Side-chain edits in a minibinder against signal recognition particle 19 kDa protein

Target, the signal recognition particle 19 kDa protein from TACK group archaea: MRKQDKVIIWPIYFDQSKTRKDGRRVSKSLSVQHPKIEEVTMAVQKLGLKHEVTPEVGYPKTPWLKTGMILVEKEGSKEQVIRKIAGKLSKVRSETPKEKPKKSKK

Starting minibinder, 94 residues: GLSVKEIKELFENLSREELEELLRYFYENREEFERAYGKLYDNPNDPDAIEHFRWSVRYADELERLVKAGASKKERYRATFALRNAYIRLALRQ

Predicted structure:
Amino acid sequence: MRKQDKVIIWPIYFDQSKTRKDGRRVSKSLSVQHPKIEEVTMAVQKLGLKHEVTPEVGYPKTPWLKTGMILVEKEGSKEQVIRKIAGKLSKVRSETPKEKPKKSKK
Amino acid sequence: GLSVKEIKELFENLSREELEELLRYFYENREEFERAYGKLYDNPNDPDAIEHFRWSVRYADELERLVKAGASKKERYRATFALRNAYIRLALRQ
């Protein structure tokens, strides 16, 4: 299965607000609040891993929540890929400038 | 088979008859759908792949009950979306 040597990554894997039973796959200290597919994709890009994004699909337990998913080149085990993404995701979140939420007021 | 784009378009304007046919095909080909999950989750016997496929089956069961009960499109939306996602995963693995 060399052409299919990718693993599925869901944003919920890194969601600090979720339990492991809900779908979180890393410790809360390695998680971020409400990760978005764009942020996860950026983390994967910073790792230099091949990937394909499938928008508008949902995690199997909550399929109607269209979070998207990403197929990522397997470098080592899936667990290793998840941990590497978590590490970059924290940096992606911290490097994004924070703005006061008032763009939708008018 | 249908592409991911074609599946998304099919499910946007799905007739009851089409939904019933897609649901029947899902049940008749459960092993194919299960294998698609396994491939996406590193290997076919990954416990996460098995558990996540069980959610697809649970939602398909719910959808079948809702269709038999005459439920509206709004009432079956969540379960229908689960079926849609199962078809998308199948397409990604073929």

The site comprised target strand residues I8 and L71, nearby W10, a loop from P55 to K66, and basic side chains such as R25 and K74. Binder helix 2 lay against the strands, while helices 3 and 4 held the loop. All structures and binding outcomes here were computed predictions, with nothing measured. Edited positions always belong to the binder.

The first variant combined Y to Q at position 59 with A to G at position 82. Binder Y59, in helix 3, had hydrogen-bonded to the target's K61 backbone and rested on K61, P63 and W64; A82, in helix 4, had also met target P63. The pair greatly impaired predicted binding. No reliable pose emerged, and the loss could have come from removing the ring, loosening the helix with glycine, or both.

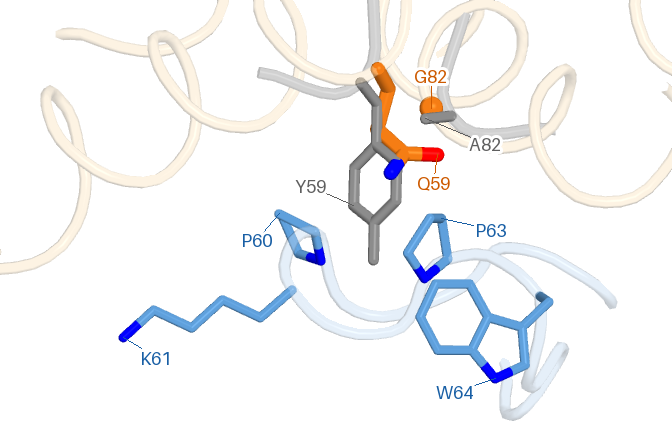
Y to Q at position 59 and A to G at position 82, old side chains gray and new orange, with target K61, P63 and W64 in blue. These views use one predicted model apiece and draw its polar contacts as dashes; only those that persist from model to model count as bonds in the text.

Next came D to A at position 42, a loop residue salt-bridged to target K74, and R to G at position 78, which had leaned on target W64 from helix 4. Introduced into the running best, still the starting design, they produced a loss in predicted binding. Both replacements only grazed the target, and binder R89 lost its packing against target W10. Either missing side chain might have mattered.

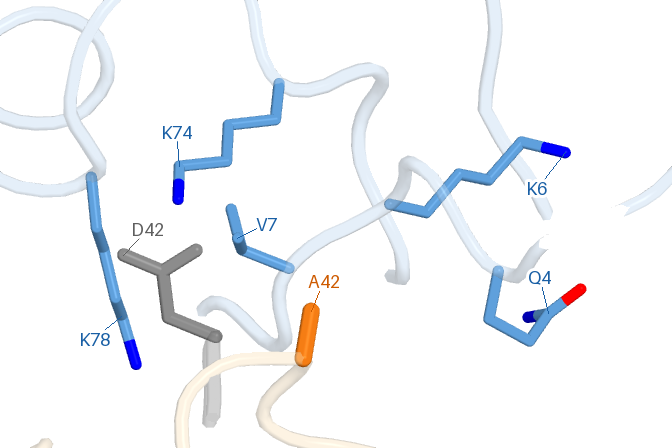
D to A at position 42, with target Q4, K6, V7 and K74.

D to E at position 48 lengthened a helix 3 acid that had paired with target R25. By the model's reckoning, this variant was a far weaker binder than the running best. It could not be placed with confidence. Since the charge was unchanged, the carboxylate's reach probably mattered.

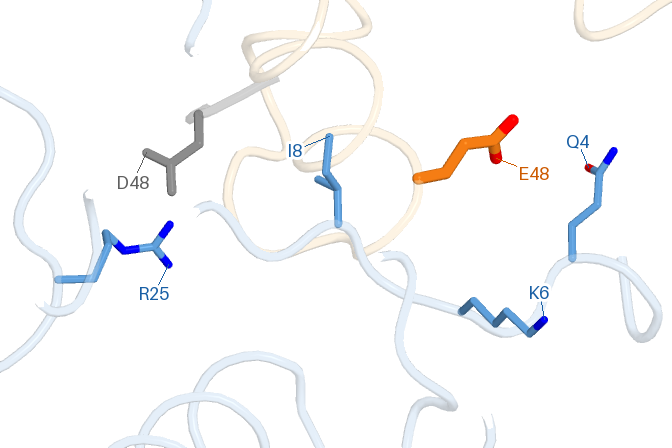
D to E at position 48, laid onto the earlier design's pose, with target K6, I8 and R25.

Y to E at position 59 and R to Y at position 78 replaced two residues that had touched target W64. The pair seemed to leave predicted affinity much lower. The pose was uncertain, so contacts could not explain the loss, although an acid might sit poorly against proline and tryptophan.

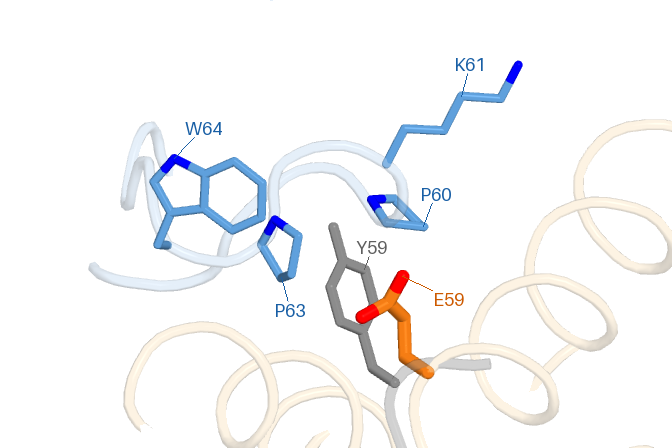
Y to E at position 59, with target K61, P63 and W64.

R to M at position 78 and A to Q at position 82 altered the helix 4 contacts with target W64 and P63, respectively. With both in place, modelled binding was far weaker than for the running best. No dependable complex resulted. Glutamine may have crowded the proline, but its effect was not separated from the loss of arginine.

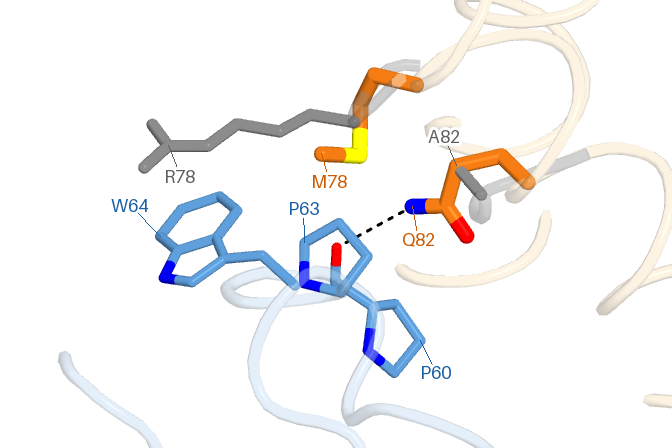
R to M at position 78 and A to Q at position 82, with target P60, P63 and W64.

F to M at position 81 replaced a helix 4 ring that had lain against target P63, W64 and K66. The edit improved predicted binding and was carried forward. Methionine kept the P63 and W64 contacts, and binder N85 gained a hydrogen bond to the target's G58 backbone, though binder R84 now sat near the like charge of target K66. A slimmer, flexible side chain probably let the helix settle against the loop.

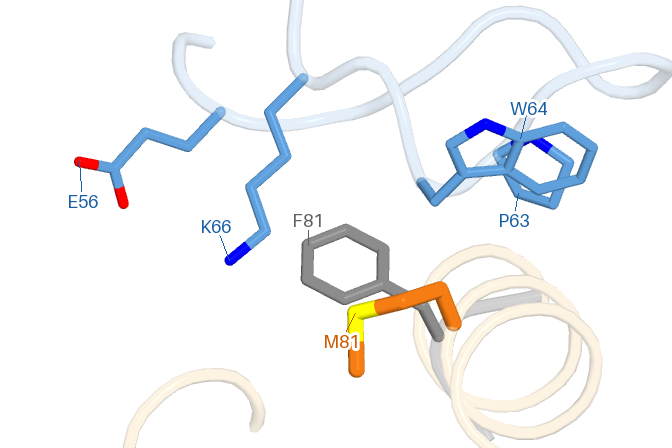
F to M at position 81, with target P63, W64 and K66.

Y to G at position 41 came with W to V at position 55. In the running best, Y41 of helix 2 had no persistent partner, while W55 of helix 3 covered target P60 and K61. Together the edits produced a large loss in computed binding. The binder had no trustworthy placement, perhaps because glycine destabilized its helix or valine covered too little of the loop.

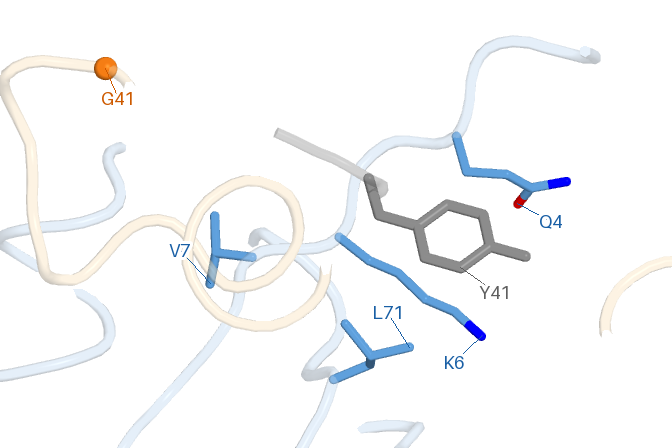
Y to G at position 41, laid onto the earlier design's pose, with target K6, V7 and L71.

R to L at position 84 removed a helix 4 arginine that had hydrogen-bonded to the target's E56 backbone, close to target K66. The model rated this variant a much weaker binder than the running best. Leucine made no lasting contact, suggesting that a long polar side chain here was worth more than relief from charge repulsion.

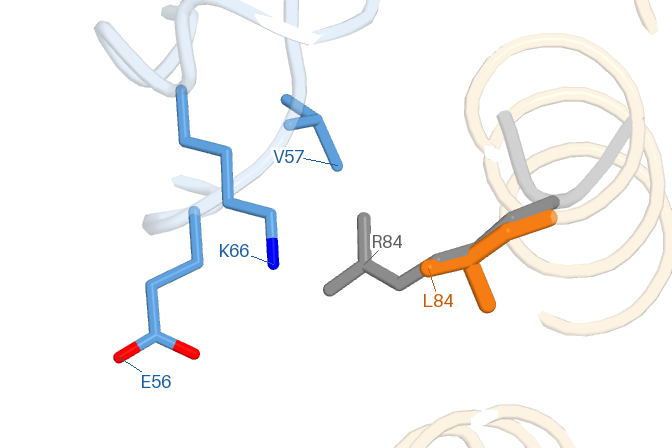
R to L at position 84, with target E56, V57 and K66.

A to E at position 82 was paired with R to K at position 89, also in helix 4. The alanine had sat against target P63, and the arginine had skimmed target I8, W10, P60 and M69. Predicted affinity appeared to end up far lower. No pose was convincing; a bulky acid may have fitted badly beside the proline, though the lysine could also have contributed.

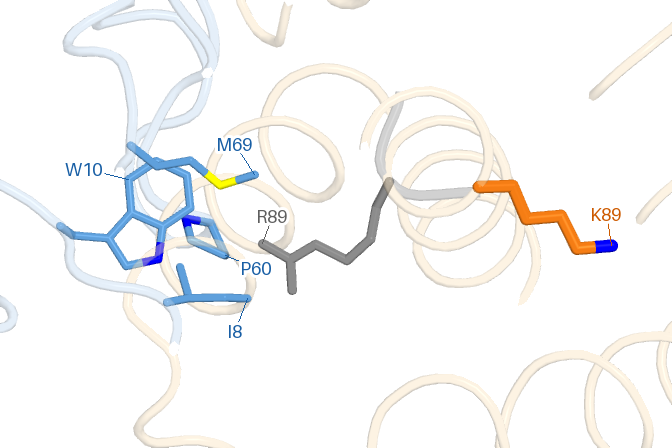
R to K at position 89, laid onto the earlier design's pose, with target I8, W10, P60 and M69.

D to M at position 42 changed a loop acid that only brushed target V7 and K78 in the running best. With methionine in place, expected binding was much weaker. The pose was unresolved, and the sparse earlier contacts did not explain the drop. Aspartate may have shaped the binder's loop or complemented the nearby target lysines.

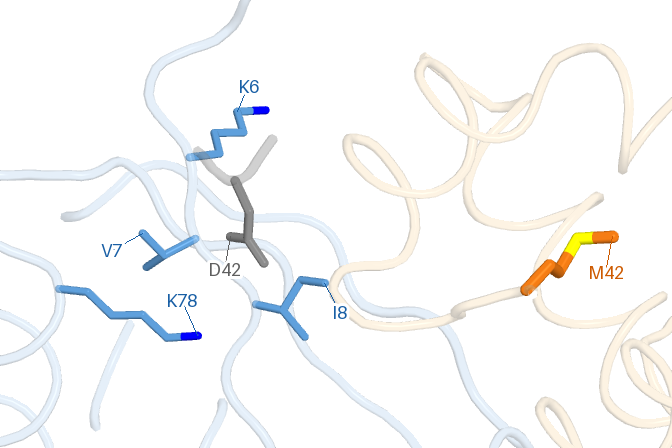
D to M at position 42, laid onto the earlier design's pose, with target K6, V7 and K78.

Y to F at position 77 and R to L at position 89 both fell in helix 4. The tyrosine had rested on target W64, and the arginine had lightly touched target I8, W10, P60 and M69. The pair improved predicted binding and joined M81 in the running best. F77 still met target W64 and L89 grazed target I8 and M69, while binder W55 lost its packing on target P60. Shedding polar groups beside largely nonpolar surfaces may have helped, but neither edit was tested alone.

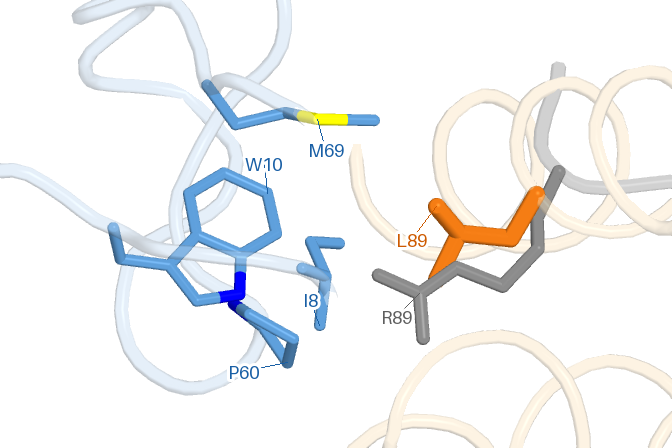
R to L at position 89, with target I8, W10, P60 and M69.

K to E at position 8, in helix 1, and R to K at position 84 replaced hydrogen-bond donors to the backbones of target P55 and E56, respectively. Introduced into the running best, they produced no net change in modelled binding and were not kept. E8 lay against target E56 and formed a salt bridge with K66, while K84 only brushed target E56. Binder V4 and N85 gained packing on target E56 and V57, so the new contacts plausibly offset the lost bonds.

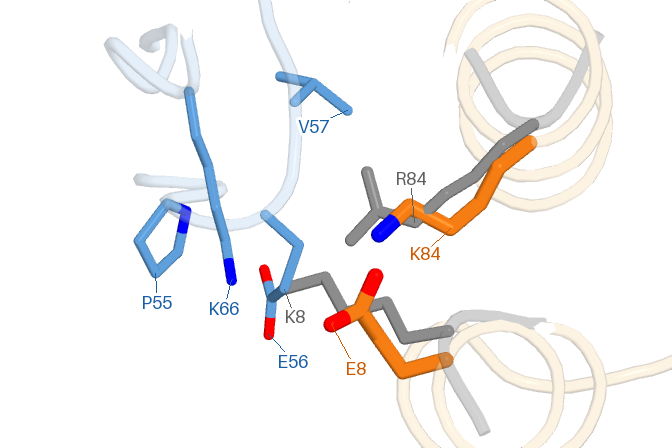
K to E at position 8 and R to K at position 84, with target P55, E56 and K66.

Y to Q at position 59 was then made alone, removing the tyrosine that had engaged target K61, P63 and W64. By the model's reckoning, the variant was about as good a binder as the running best, which stayed unchanged. Glutamine found no stable partner, and binder A82 lost target P63. However, binder D42 met target K78, binder E51 met target K61, and binder W55 hydrogen-bonded to the target's P60 backbone, possibly compensating. This cast suspicion on G82 in the first variant, although the backgrounds differed.

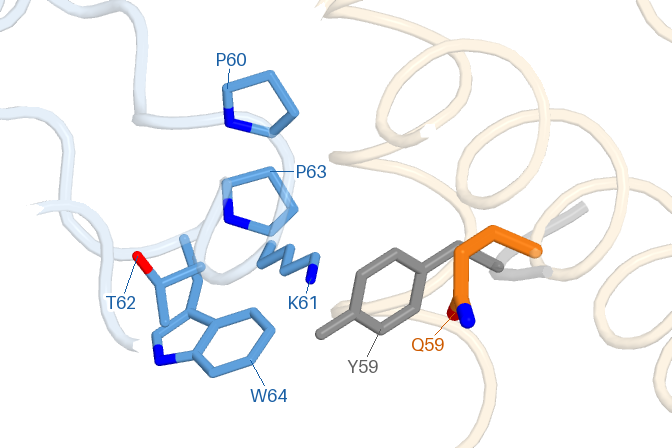
Y to Q at position 59, with target P60, K61, P63 and W64.

L to Y at position 40 came with Q to I at position 94. L40, in helix 2, had touched target L71 and shared a backbone hydrogen bond with target I8; the terminal Q94 had grazed target K3. The edits seemed to leave predicted affinity lower. Y40 kept both interactions and added packing against target I8, while I94 had no consistent contact. Packing was gained elsewhere too, so the contacts did not account for the decline.

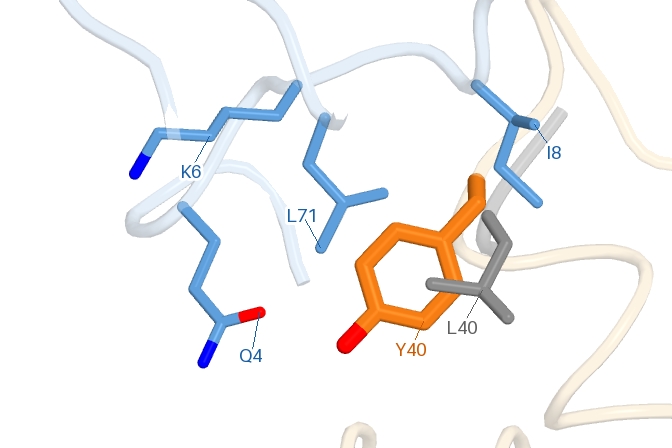
L to Y at position 40, with target I8 and L71.

Y to I at position 41 was combined with E to D at position 51. Y41 now lay on target I8 and hydrogen-bonded to W10, and E51 of helix 3 formed a salt bridge with target R25. With both edits in place, computed binding was weaker than for the running best. I41 merely skimmed target K78, D51 held no contact, and binder H52 lost its hydrogen bond to target Y59. Both replacements were probably too short for the old partners.

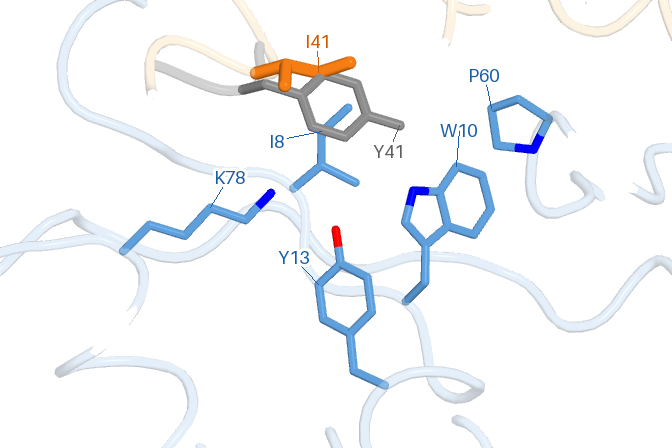
Y to I at position 41, with target I8, W10 and K78.

M to W at position 81 and L to T at position 92 changed two helix 4 contacts, the first with target P63 and W64, the second with target T54. The combination severely impaired predicted binding. W81 added target K66 and a hydrogen bond to the P63 backbone, and T92 met target M69 and L71. Yet binder L40, D46 and F77 lost their respective contacts with target L71, K78 and W64, suggesting that one or both edits had shifted the binder.

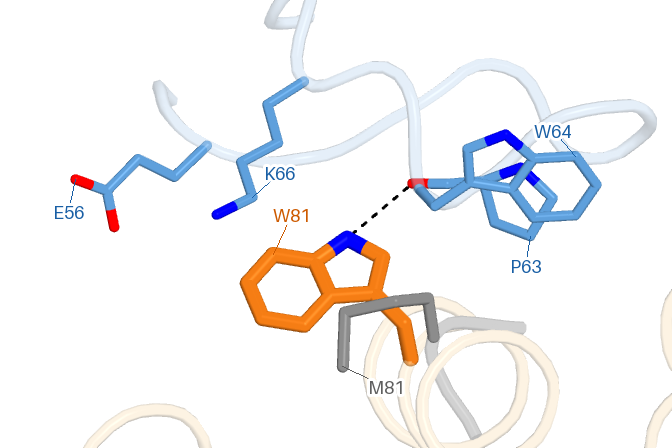
M to W at position 81, with target P63, W64 and K66.

H to I at position 52 replaced a helix 3 histidine that had nestled against target Y59 and P60 and hydrogen-bonded to that tyrosine. In the running best, it produced a large loss in predicted binding. Isoleucine retained only the P60 contact. Binder D48 took up a hydrogen bond to target Y59, but apparently could not stand in for the flat, polar ring.

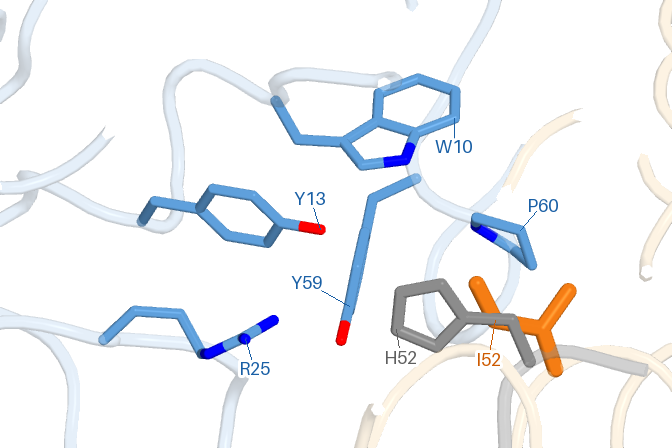
H to I at position 52, with target Y59 and P60.

W to Y at position 55 accompanied M to Y at position 81. The tryptophan had rested on target K61, and the methionine on target P63 and W64. The model judged this variant a weaker binder than the running best. Both tyrosines kept those contacts, and Y81 also reached target K66 and hydrogen-bonded to the E56 backbone. The contacts gave no clear cause, though the result was consistent with rings fitting less well at position 81.

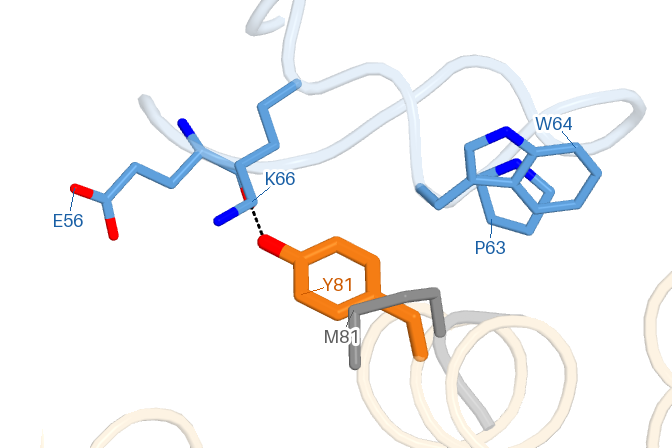
M to Y at position 81, with target E56, P63, W64 and K66.

The best design overall carried F to M at position 81, Y to F at position 77 and R to L at position 89. It was predicted to bind far better than the start, with a confidently modelled interface.

Its sequence: GLSVKEIKELFENLSREELEELLRYFYENREEFERAYGKLYDNPNDPDAIEHFRWSVRYADELERLVKAGASKKERFRATMALRNAYILLALRQ

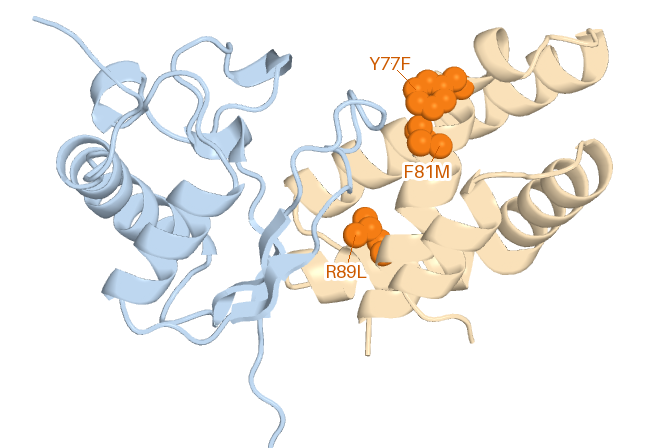
The whole final complex, target pale blue and binder pale orange, with side chains that differ from the start as orange spheres.

The predictions favored a binder that covered the target's P63 and W64 with flexible methionine at position 81 and small alanine at 82, flanked by F77 and R78. Along the same target loop, they favored histidine at 52 against target Y59 and P60, and a long basic residue at 84 near target E56. The binder's own Y59 was replaceable by glutamine in the best design, despite its extensive contacts. Toward target I8, W10, M69 and L71, the preferred set was binder L40, Y41 and L89, although that evidence came from paired edits. Facing target R25, K74 and K78, the predictions favored acids, most clearly aspartates at 42 and 48.

The single edits to avoid were a longer acid at 48 and nonpolar replacements at 42, 52 or 84. Aromatic rings at 81 were also disfavored, as, less certainly, was any departure from alanine at 82. Added contacts did not by themselves mean stronger predicted binding.